# Design review: a nanobody against a Uma2 family endonuclease

The target is a Uma2 family endonuclease from Myxococcota.

Target sequence: MSDAASSLHPMSVEQWAALDEDEPGELVDGHLEEEEVPTWAHELVVSWLIRVLGGWFVPRGGFVLGSESKVAVSARRGRKPDVVVFFTSRGLPPRQSSLTRSPPDVVIEVVTATPRDQRRDRVEKKADYAAFGVAQYWIVDPEARTFEILARRDDGRFVELLAASEGAHDVPSCDGLRLDLDALWSELERWPAGEDD

Starting nanobody, numbered sequentially along the chain: QVQLVESGGGLAKPGGSLRLSCVATGTLSFIYLMGWYRQAPGKDRELVAEIASSGNIKYADSVKGRFTISRDDAKNAVYLQMSDLKSEDTAVYYCNIILLNVRNLRVKEETYWGQGTRVTVSS

Predicted complex (target, then binder):
């Protein structure tokens, strides 16, 4: 019995995870919330993250995954972060499943320019990922050129380990993993800016 | 090993001022919180002021407007400027820090205390 397609009834994260690909979105308080359409700038940042993080984590037994990775924050809240990292084997979902109730080690959101998307990623999703128990929440803003790393404390609140707009930075506890933000922004700048902004 | 060295305590008259200092040394990771607690004879230890790495500050109600906390991350130091001192400020003042150590992308918090520095306010 699938009430998951009905807009009249809230759905569970299990029902949400079972939705067909043509019903996109995230689950917020039991209701499907449409996702924003990513820009080329957004996709360039996601691609850069996967390449850089994949280069370090994968040879060391980790996994770096992009879109369509569904995480069950709670019974009625589901998110699809832009990048997820599993570094320990703790909590890996079966390969045939499409949902995890165990938090990834890292969740990364690449924010878009709209004020609604900024509030969602900086307030709403921050609270969701803190409650979910992710170890780190990374926020990358290509318009503001900011790169933030938030780490979850024992009390469930995030503390900022990094907030930078330039330079190269070591990721704590990941010896040899450097985030060259100058290279990131230089790659982004090679893509033409339109007159329509 | 982490050590906290407090200084600046002593005797003051009501209305006077003192400046407490605390310098952290040793194997220091990321210093998230630095702060001051105090304990008067026969009472529980209570928060006086704390300052986070973000710059966010919290004061006990009893000291707001009279005490100012600051930190110097280059020196791994925290300071408490105490002004308009009152007899009820008499206590042993303890420096406190919370370090964040990151292992396997996870944070482990470590709390350290100083030995205390005595502040006496009397006429």
């Amino acid at each position: 019995m699938s009430d998951a397609a009905s807009s009249l009834h809230p759905m569970s994260v299990e029902q949400w995870a079972a939705l067909d690909e043509d019903e996109p979105g995230e689950l917020v308080d039991g209701h499907l919330e449409e996702e924003e359409v990513p820009t080329w700038a957004h996709e360039l940042v996601v691609s850069w993250l996967i390449r850089v993080l994949g280069g370090w984590f994968v040879p060391r037994g980790g996994f770096v995954l992009g879109s369509e990775s569904k995480v069950a924050v709670s019974a009625r809240r589901g998110r699809k972060p832009d990048v997820v990292v599993f570094f320990t084997s703790r909590g890996l979902p079966p390969r045939q499943s499409s949902l995890t109730r165990s938090p990834p080690d890292v969740v990364i959101e690449v924010v878009t320019a709209t004020p609604r998307d900024q509030r969602r990623d900086r307030v709403e999703k921050k609270a969701d990922y803190a409650a979910f128990g992710v170890a780190q929440y990374w926020i990358v803003d290509p318009e503001a050129r900011t790169f933030e790393i938030l780490a979850r404390r024992d009390d469930g609140r995030f503390v900022e380990l990094l907030a930078a707009s330039e330079g190269a930075h070591d990721v704590p506890s990941c010896d040899g993993l450097r985030l060259d933000l100058d290279a990131l922004w230089s790659e982004l700048e090679r893509w033409p800016a339109g007159e329509d902004d | 090993q982490v050590q906290l060295v407090e200084s600046g305590g002593g005797l003051a008259k009501p209305g006077g001022s003192l400046r407490l200092s605390c310098v952290a040394t040793g194997t220091l990771s990321f210093i998230y919180l630095m702060g001051w607690y105090r304990q008067a004879p026969g009472k529980d230890r209570e928060l006086v002021a704390e300052i986070a790495s973000s710059g966010n500050i919290k004061y006990a109600d009893s000291v707001k407007g009279r005490f100012t906390i600051s930190r110097d991350d280059a020196k791994n130091a925290v300071y408490l400027q105490m002004s308009d001192l009152k007899s009820e400020d008499t206590a042993v003042y303890y420096c406190n820090i919370i370090l964040l150590n990151v292992r396997n992308l996870r944070v482990k918090e470590e709390t350290y205390w100083g030995q205390g520095t005595r502040v006496t306010v009397s006429s």

All structures and binding outcomes here are computed by a model rather than measured.

## 1. N104D and R106H

In the binder's CDR3, N104 grazes target F87 and S173, while R106 rests on target A135, near the like-charged target R90. If N104D and R106H are tested together, they should come out level with the parent, which is kept.

D104 gains contact with target T88, and H106 still meets A135. Removing the positive charge near R90 brings no evident benefit in this pairing.

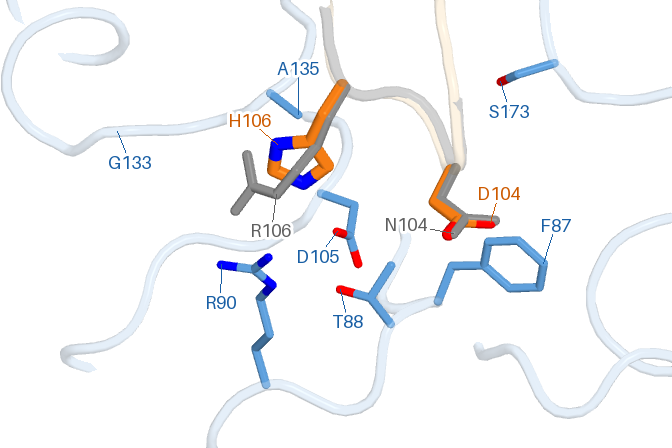
R106H and N104D near target T88, R90 and A135, with old side chains gray, new ones orange and target residues blue. Only one of the repeated predictions is pictured each time, with dashes for its possible hydrogen bonds; a bond that most other predictions lack is treated as absent in the text.

## 2. Y32N and L100G

Y32 in CDR1 hydrogen-bonds to target R153 and lies against both it and target V159, which CDR3's L100 also touches. Versus the parent, the Y32N/L100G mutant is probably the weaker binder.

The model cannot place it reliably. Shrinking both side chains may leave V159 uncovered, and glycine may loosen the loop, but the two changes cannot be separated.

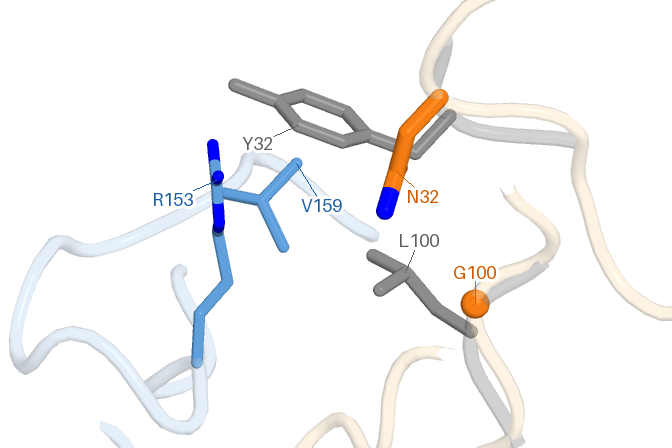
Y32N and L100G beside target R153 and V159.

## 3. Y32Q and L105N

Binder Y32 contacts target R153 and V159. In CDR3, L105 nestles among target F57, F87, V106, Q136 and C174, with backbone hydrogen bonds to target Q136 and S173. Assuming the binder acquires Y32Q and L105N, the complex is predicted to be far less stable.

No dependable binding mode emerges. Asparagine is near leucine in size, but its amide probably suits this largely hydrophobic pocket poorly. Y32Q may also contribute.

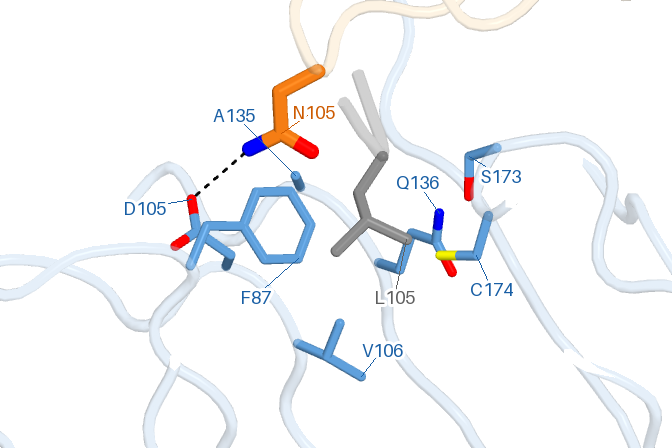
L105N among target F87, V106, Q136 and C174.

## 4. R103T, L105I and E109W

Within CDR3, R103 brushes target S173, L105 fills the pocket, and E109 lies against target R153 in a salt bridge. If R103T, L105I and E109W are tested, they should come out far behind the parent.

The new contacts are uncertain. Tryptophan cannot keep the salt bridge, and isoleucine, branching closer to the backbone, may fit the pocket less well.

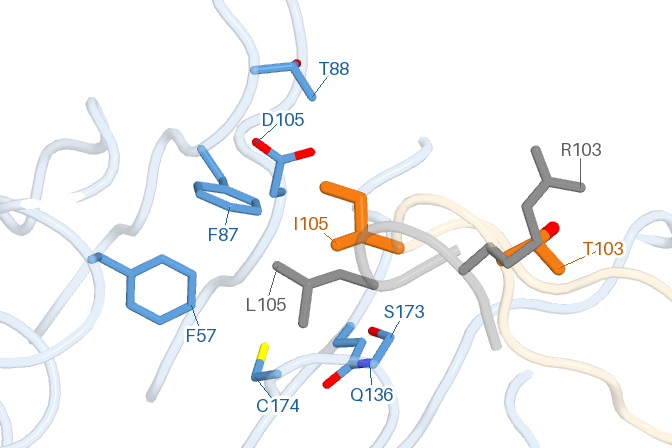
L105I and R103T laid onto the parent's pose, near target F57, F87 and S173.

## 5. Y32H, V102N and R103W

Binder Y32 meets target R153 and V159, CDR3's V102 sits against target P172 and S173, and binder R103 skims S173. Versus the parent, the Y32H/V102N/R103W mutant is probably a much weaker binder.

Its placement is unresolved. A polar amide against the proline ring is one plausible cost, though either aromatic change could matter too.

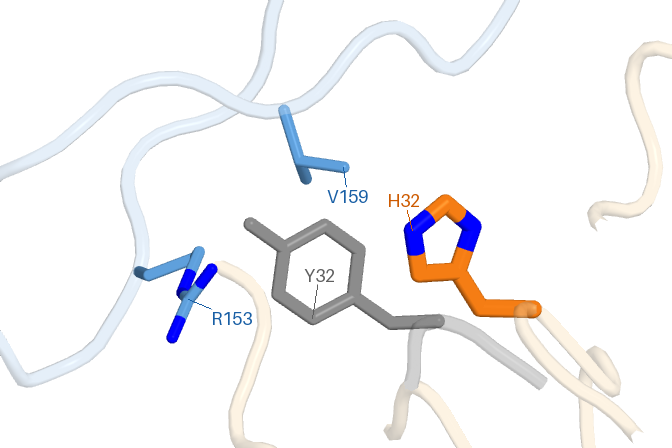
Y32H beside target R153 and V159.

## 6. F30Y, Y32I and L105Y

In CDR1, F30 lightly touches target V159, E160 and L161, and Y32 bonds to target R153; binder L105 occupies the pocket. With F30Y, Y32I and L105Y, the complex is expected to be far less stable.

The model settles on no clear arrangement. Tyrosine may be too bulky for a pocket that accommodates leucine, although the CDR1 changes confound that reading.

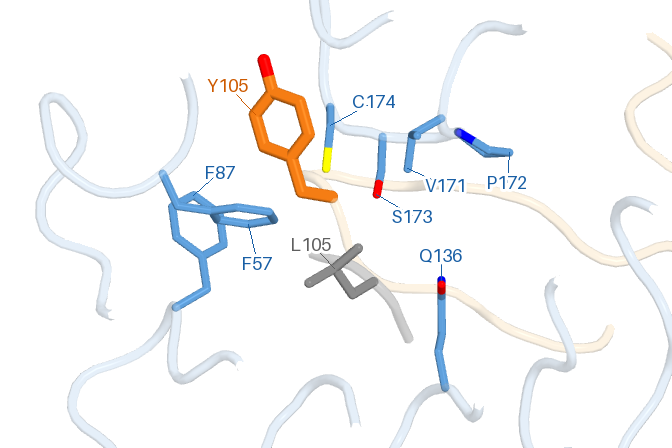
L105Y laid onto the parent's pose, among target F57, F87, Q136 and C174.

## 7. Y32G, L105I and R106K

Binder Y32 covers target R153 and V159, while binder L105 and R106 meet the pocket and target A135, respectively. If Y32G, L105I and R106K are tested, they should come out behind the parent.

No trustworthy contacts can be read. Lysine keeps the charge, so the lost ring or the reshaped pocket residue seems the likelier cause.

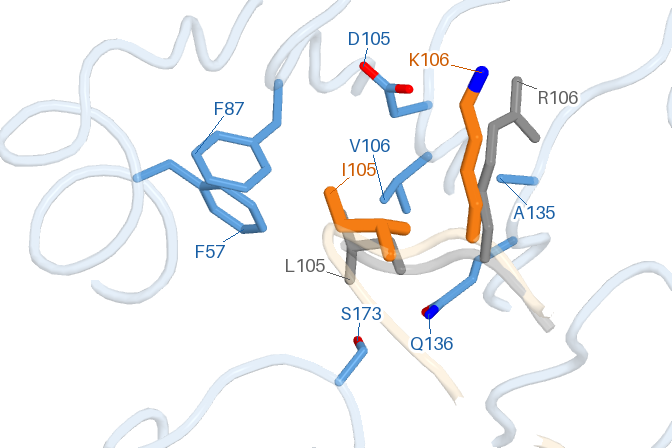
L105I and R106K near target F57, F87 and A135.

## 8. L105S, R106D and V107K

These consecutive CDR3 residues contact the target's pocket, A135 and A151, in that order. Versus the parent, the L105S/R106D/V107K mutant is probably the weaker binder by a wide margin.

It has no convincing modelled fit. Serine would likely leave the pocket underfilled, while lysine would bring a charge against the nonpolar A151.

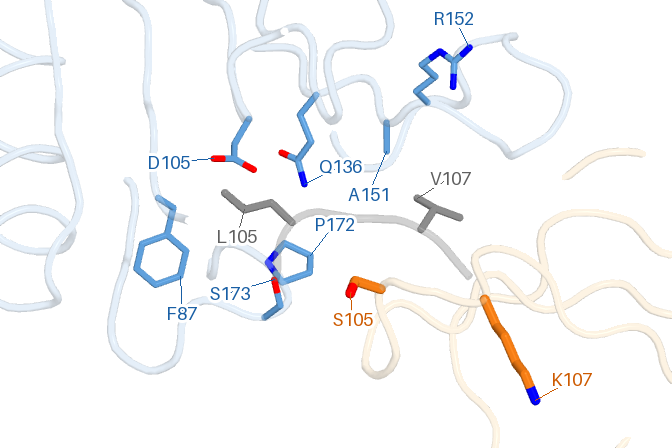
L105S and V107K laid onto the parent's pose, near target F87, Q136 and A151.

## 9. L33I, L99D and L100V

L33 in CDR1 and L99 in CDR3 make no consistent target contact, while binder L100 leans on target V159. Assuming the binder acquires L33I, L99D and L100V, the complex is predicted to be more stable. This mutant becomes the parent.

I33 just reaches target R153, V100 only grazes V159, and D99 still lacks a partner. Elsewhere, binder I31 now meets target L161, and binder E50 forms a salt bridge with target R157, which also lies near binder K58. Binder Y32 loses its hydrogen bond and packing. The gain may therefore come from a shift in how the nanobody sits.

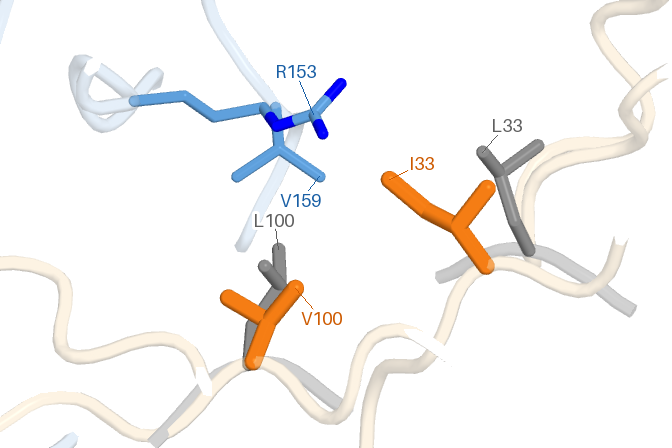
L100V and L33I beside target V159 and R153.

## 10. K58D and R103V

K58 in CDR2 holds a positive charge near target R157, and binder R103 brushes target S173. If K58D and R103V are tested, they should come out ahead of the parent. Both are carried forward.

D58 touches R157 only lightly, as V103 does S173, and binder E109 is no longer close to the like-charged target D154. Relief of charge repulsion is a plausible reason, though neither change is isolated.

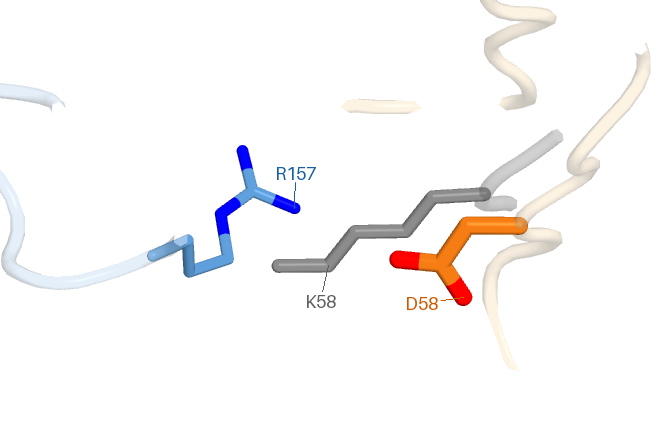
K58D beside target R157.

## 11. S29T, N56S and V103I

S29 in CDR1 and N56 in CDR2 have no regular target partner, and binder V103 skims target S173. Versus the parent, the S29T/N56S/V103I mutant is probably the weaker binder.

Contacts at the changed positions stay the same. Binder V107 gains packing against target R153, while binder E109 loses it and again approaches target D154. That renewed repulsion may contribute.

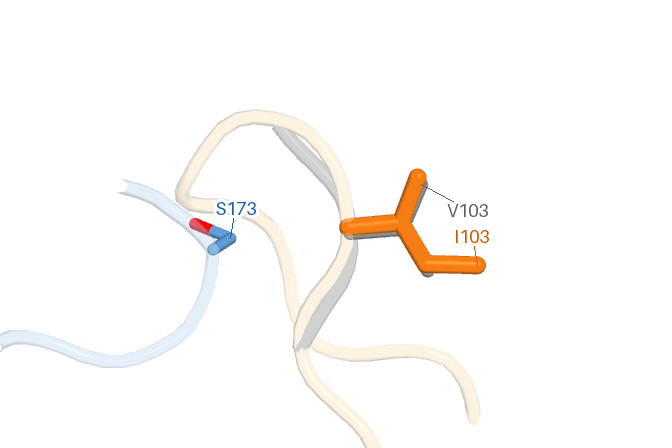
V103I beside target S173.

## 12. I31T and V107N

I31 in CDR1 rests on target L161, and V107 in CDR3 on target A151 and R152. Should the binder acquire I31T and V107N, the complex is expected to be much less stable.

The bound geometry is unclear. Both changes put polar groups where nonpolar side chains packed, which probably makes these patches costlier to bury.

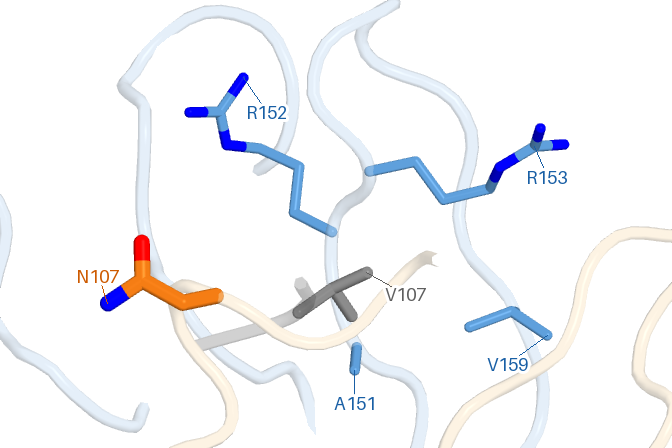
V107N laid onto the parent's pose, near target A151 and R152.

## 13. I31R, N104H and L105R

Binder I31 and N104 meet target L161 and T88, respectively, and binder L105 fills the pocket, where it also touches target D105. If I31R, N104H and L105R are tested, they should come out far behind the parent.

The model offers no reliable complex. Burying arginine at two largely hydrophobic sites is likely unfavorable, even with the target's aspartate nearby.

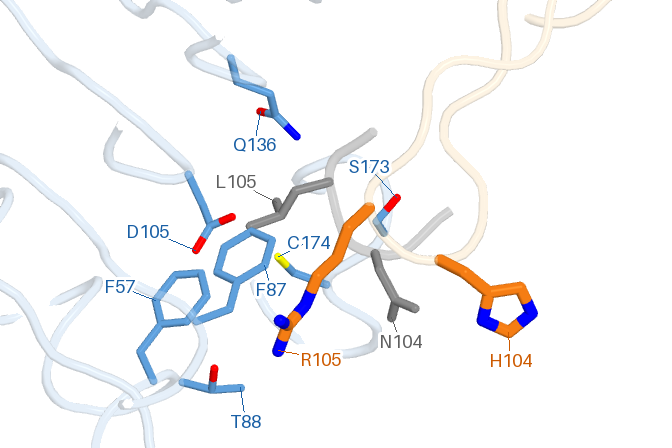
L105R and N104H among target F57, F87, T88 and D105.

## 14. F30I, Y32N and V103I

Binder F30 and V103 graze target L161 and S173, respectively, and binder Y32 has no lasting contact in this parent. Versus the parent, the F30I/Y32N/V103I mutant is probably the stronger binder, and it takes over as parent.

Neither I30 nor N32 engages the target consistently, and I103 still only brushes S173, so the contacts do not explain the gain. Y32N and V103I each appear in an earlier losing mutant, a reminder that a combined result says little about any single change.

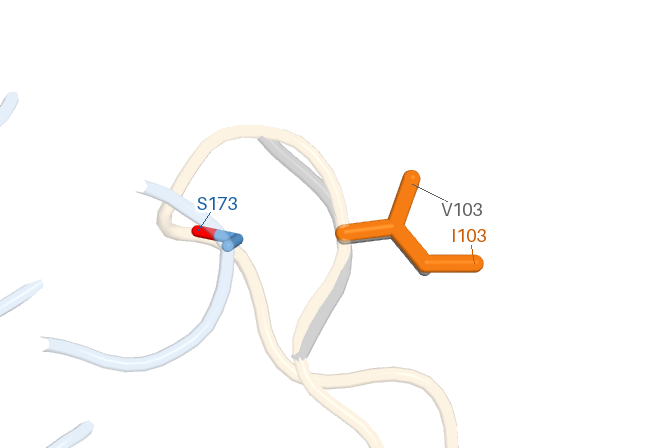
V103I next to target S173.

## 15. V100N and E109D

Binder V100 lightly touches target V159, and binder E109 forms the salt bridge to target R153. Assuming the binder acquires V100N and E109D, the complex is predicted to be far less stable.

Its structure is uncertain. Aspartate keeps the charge but may be too short for the bridge, and asparagine may be a poor neighbor for V159.

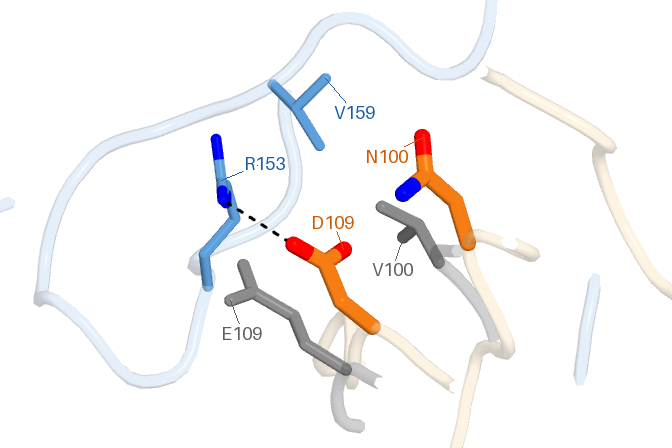
E109D and V100N beside target R153 and V159.

## 16. I33R, I98R and V102I

I33 in CDR1 and I98 in CDR3 both skim target R153, while binder V102 lies against target L161, P172 and S173. If I33R, I98R and V102I are tested, they should trail the parent by a long way.

The model cannot dock this mutant with confidence. Two new arginines near R153 probably repel it, and the larger isoleucine might crowd its site.

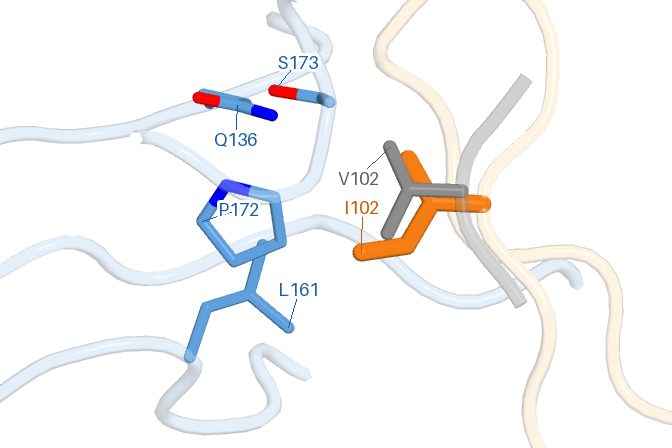
V102I near target L161, P172 and S173.

## 17. I103R, N104T and R106P

Binder I103 brushes target S173, while binder N104 and R106 rest on target T88 and A135, respectively. Versus the parent, the I103R/N104T/R106P mutant is probably a far weaker binder.

New contacts cannot be assigned. Proline restricts the backbone and may distort the loop that presents L105 to the pocket, though the other changes could share the blame.

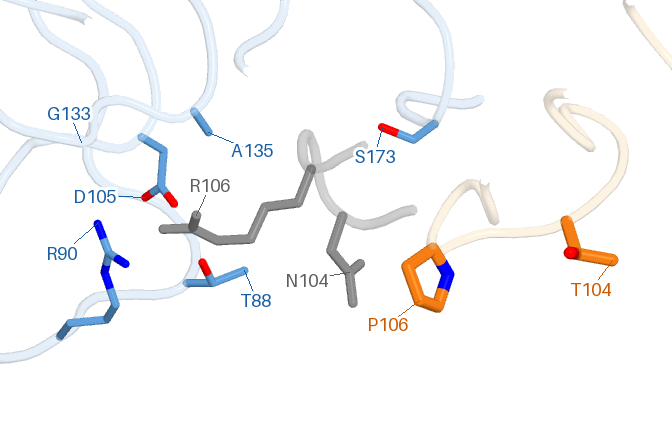
R106P and N104T laid onto the parent's pose, near target T88 and A135.

## The best design and what the target favors

Mutant 14 is the best design, predicted to bind far better than the start. It carries F30I, Y32N, L33I, K58D, L99D, L100V and R103I.

Final sequence: QVQLVESGGGLAKPGGSLRLSCVATGTLSIINIMGWYRQAPGKDRELVAEIASSGNIDYADSVKGRFTISRDDAKNAVYLQMSDLKSEDTAVYYCNIIDVNVINLRVKEETYWGQGTRVTVSS

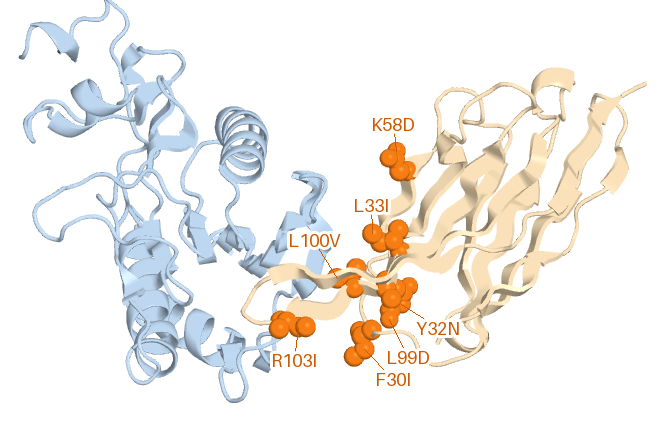
The whole final complex, with the target pale blue, the binder pale orange and side chains that differ from the start as orange spheres.

The predictions favor a CDR3 that seats leucine 105 in the pocket around target F57, F87, V106 and C174, with backbone hydrogen bonds to target Q136 and S173. In the confidently modelled final interface, nonpolar binder residues support it: I31 on target L161, V102 on target L161, P172 and S173, and V107 on target A151 and R152. Binder S54, N104 and R106 add packing against target E160, T88 and A135, respectively.

The target's R153 and R157 appear to want acidic partners, supplied by binder E109 and E50, with no competing positive charge nearby.

The predictions argue against replacing L105, making the nonpolar contacts polar, shortening or removing the acid at 109, or putting proline at 106, although each is seen only alongside other changes. Every predicted gain leaves binder I31, V102, L105, V107 and E109 intact and alters positions around them.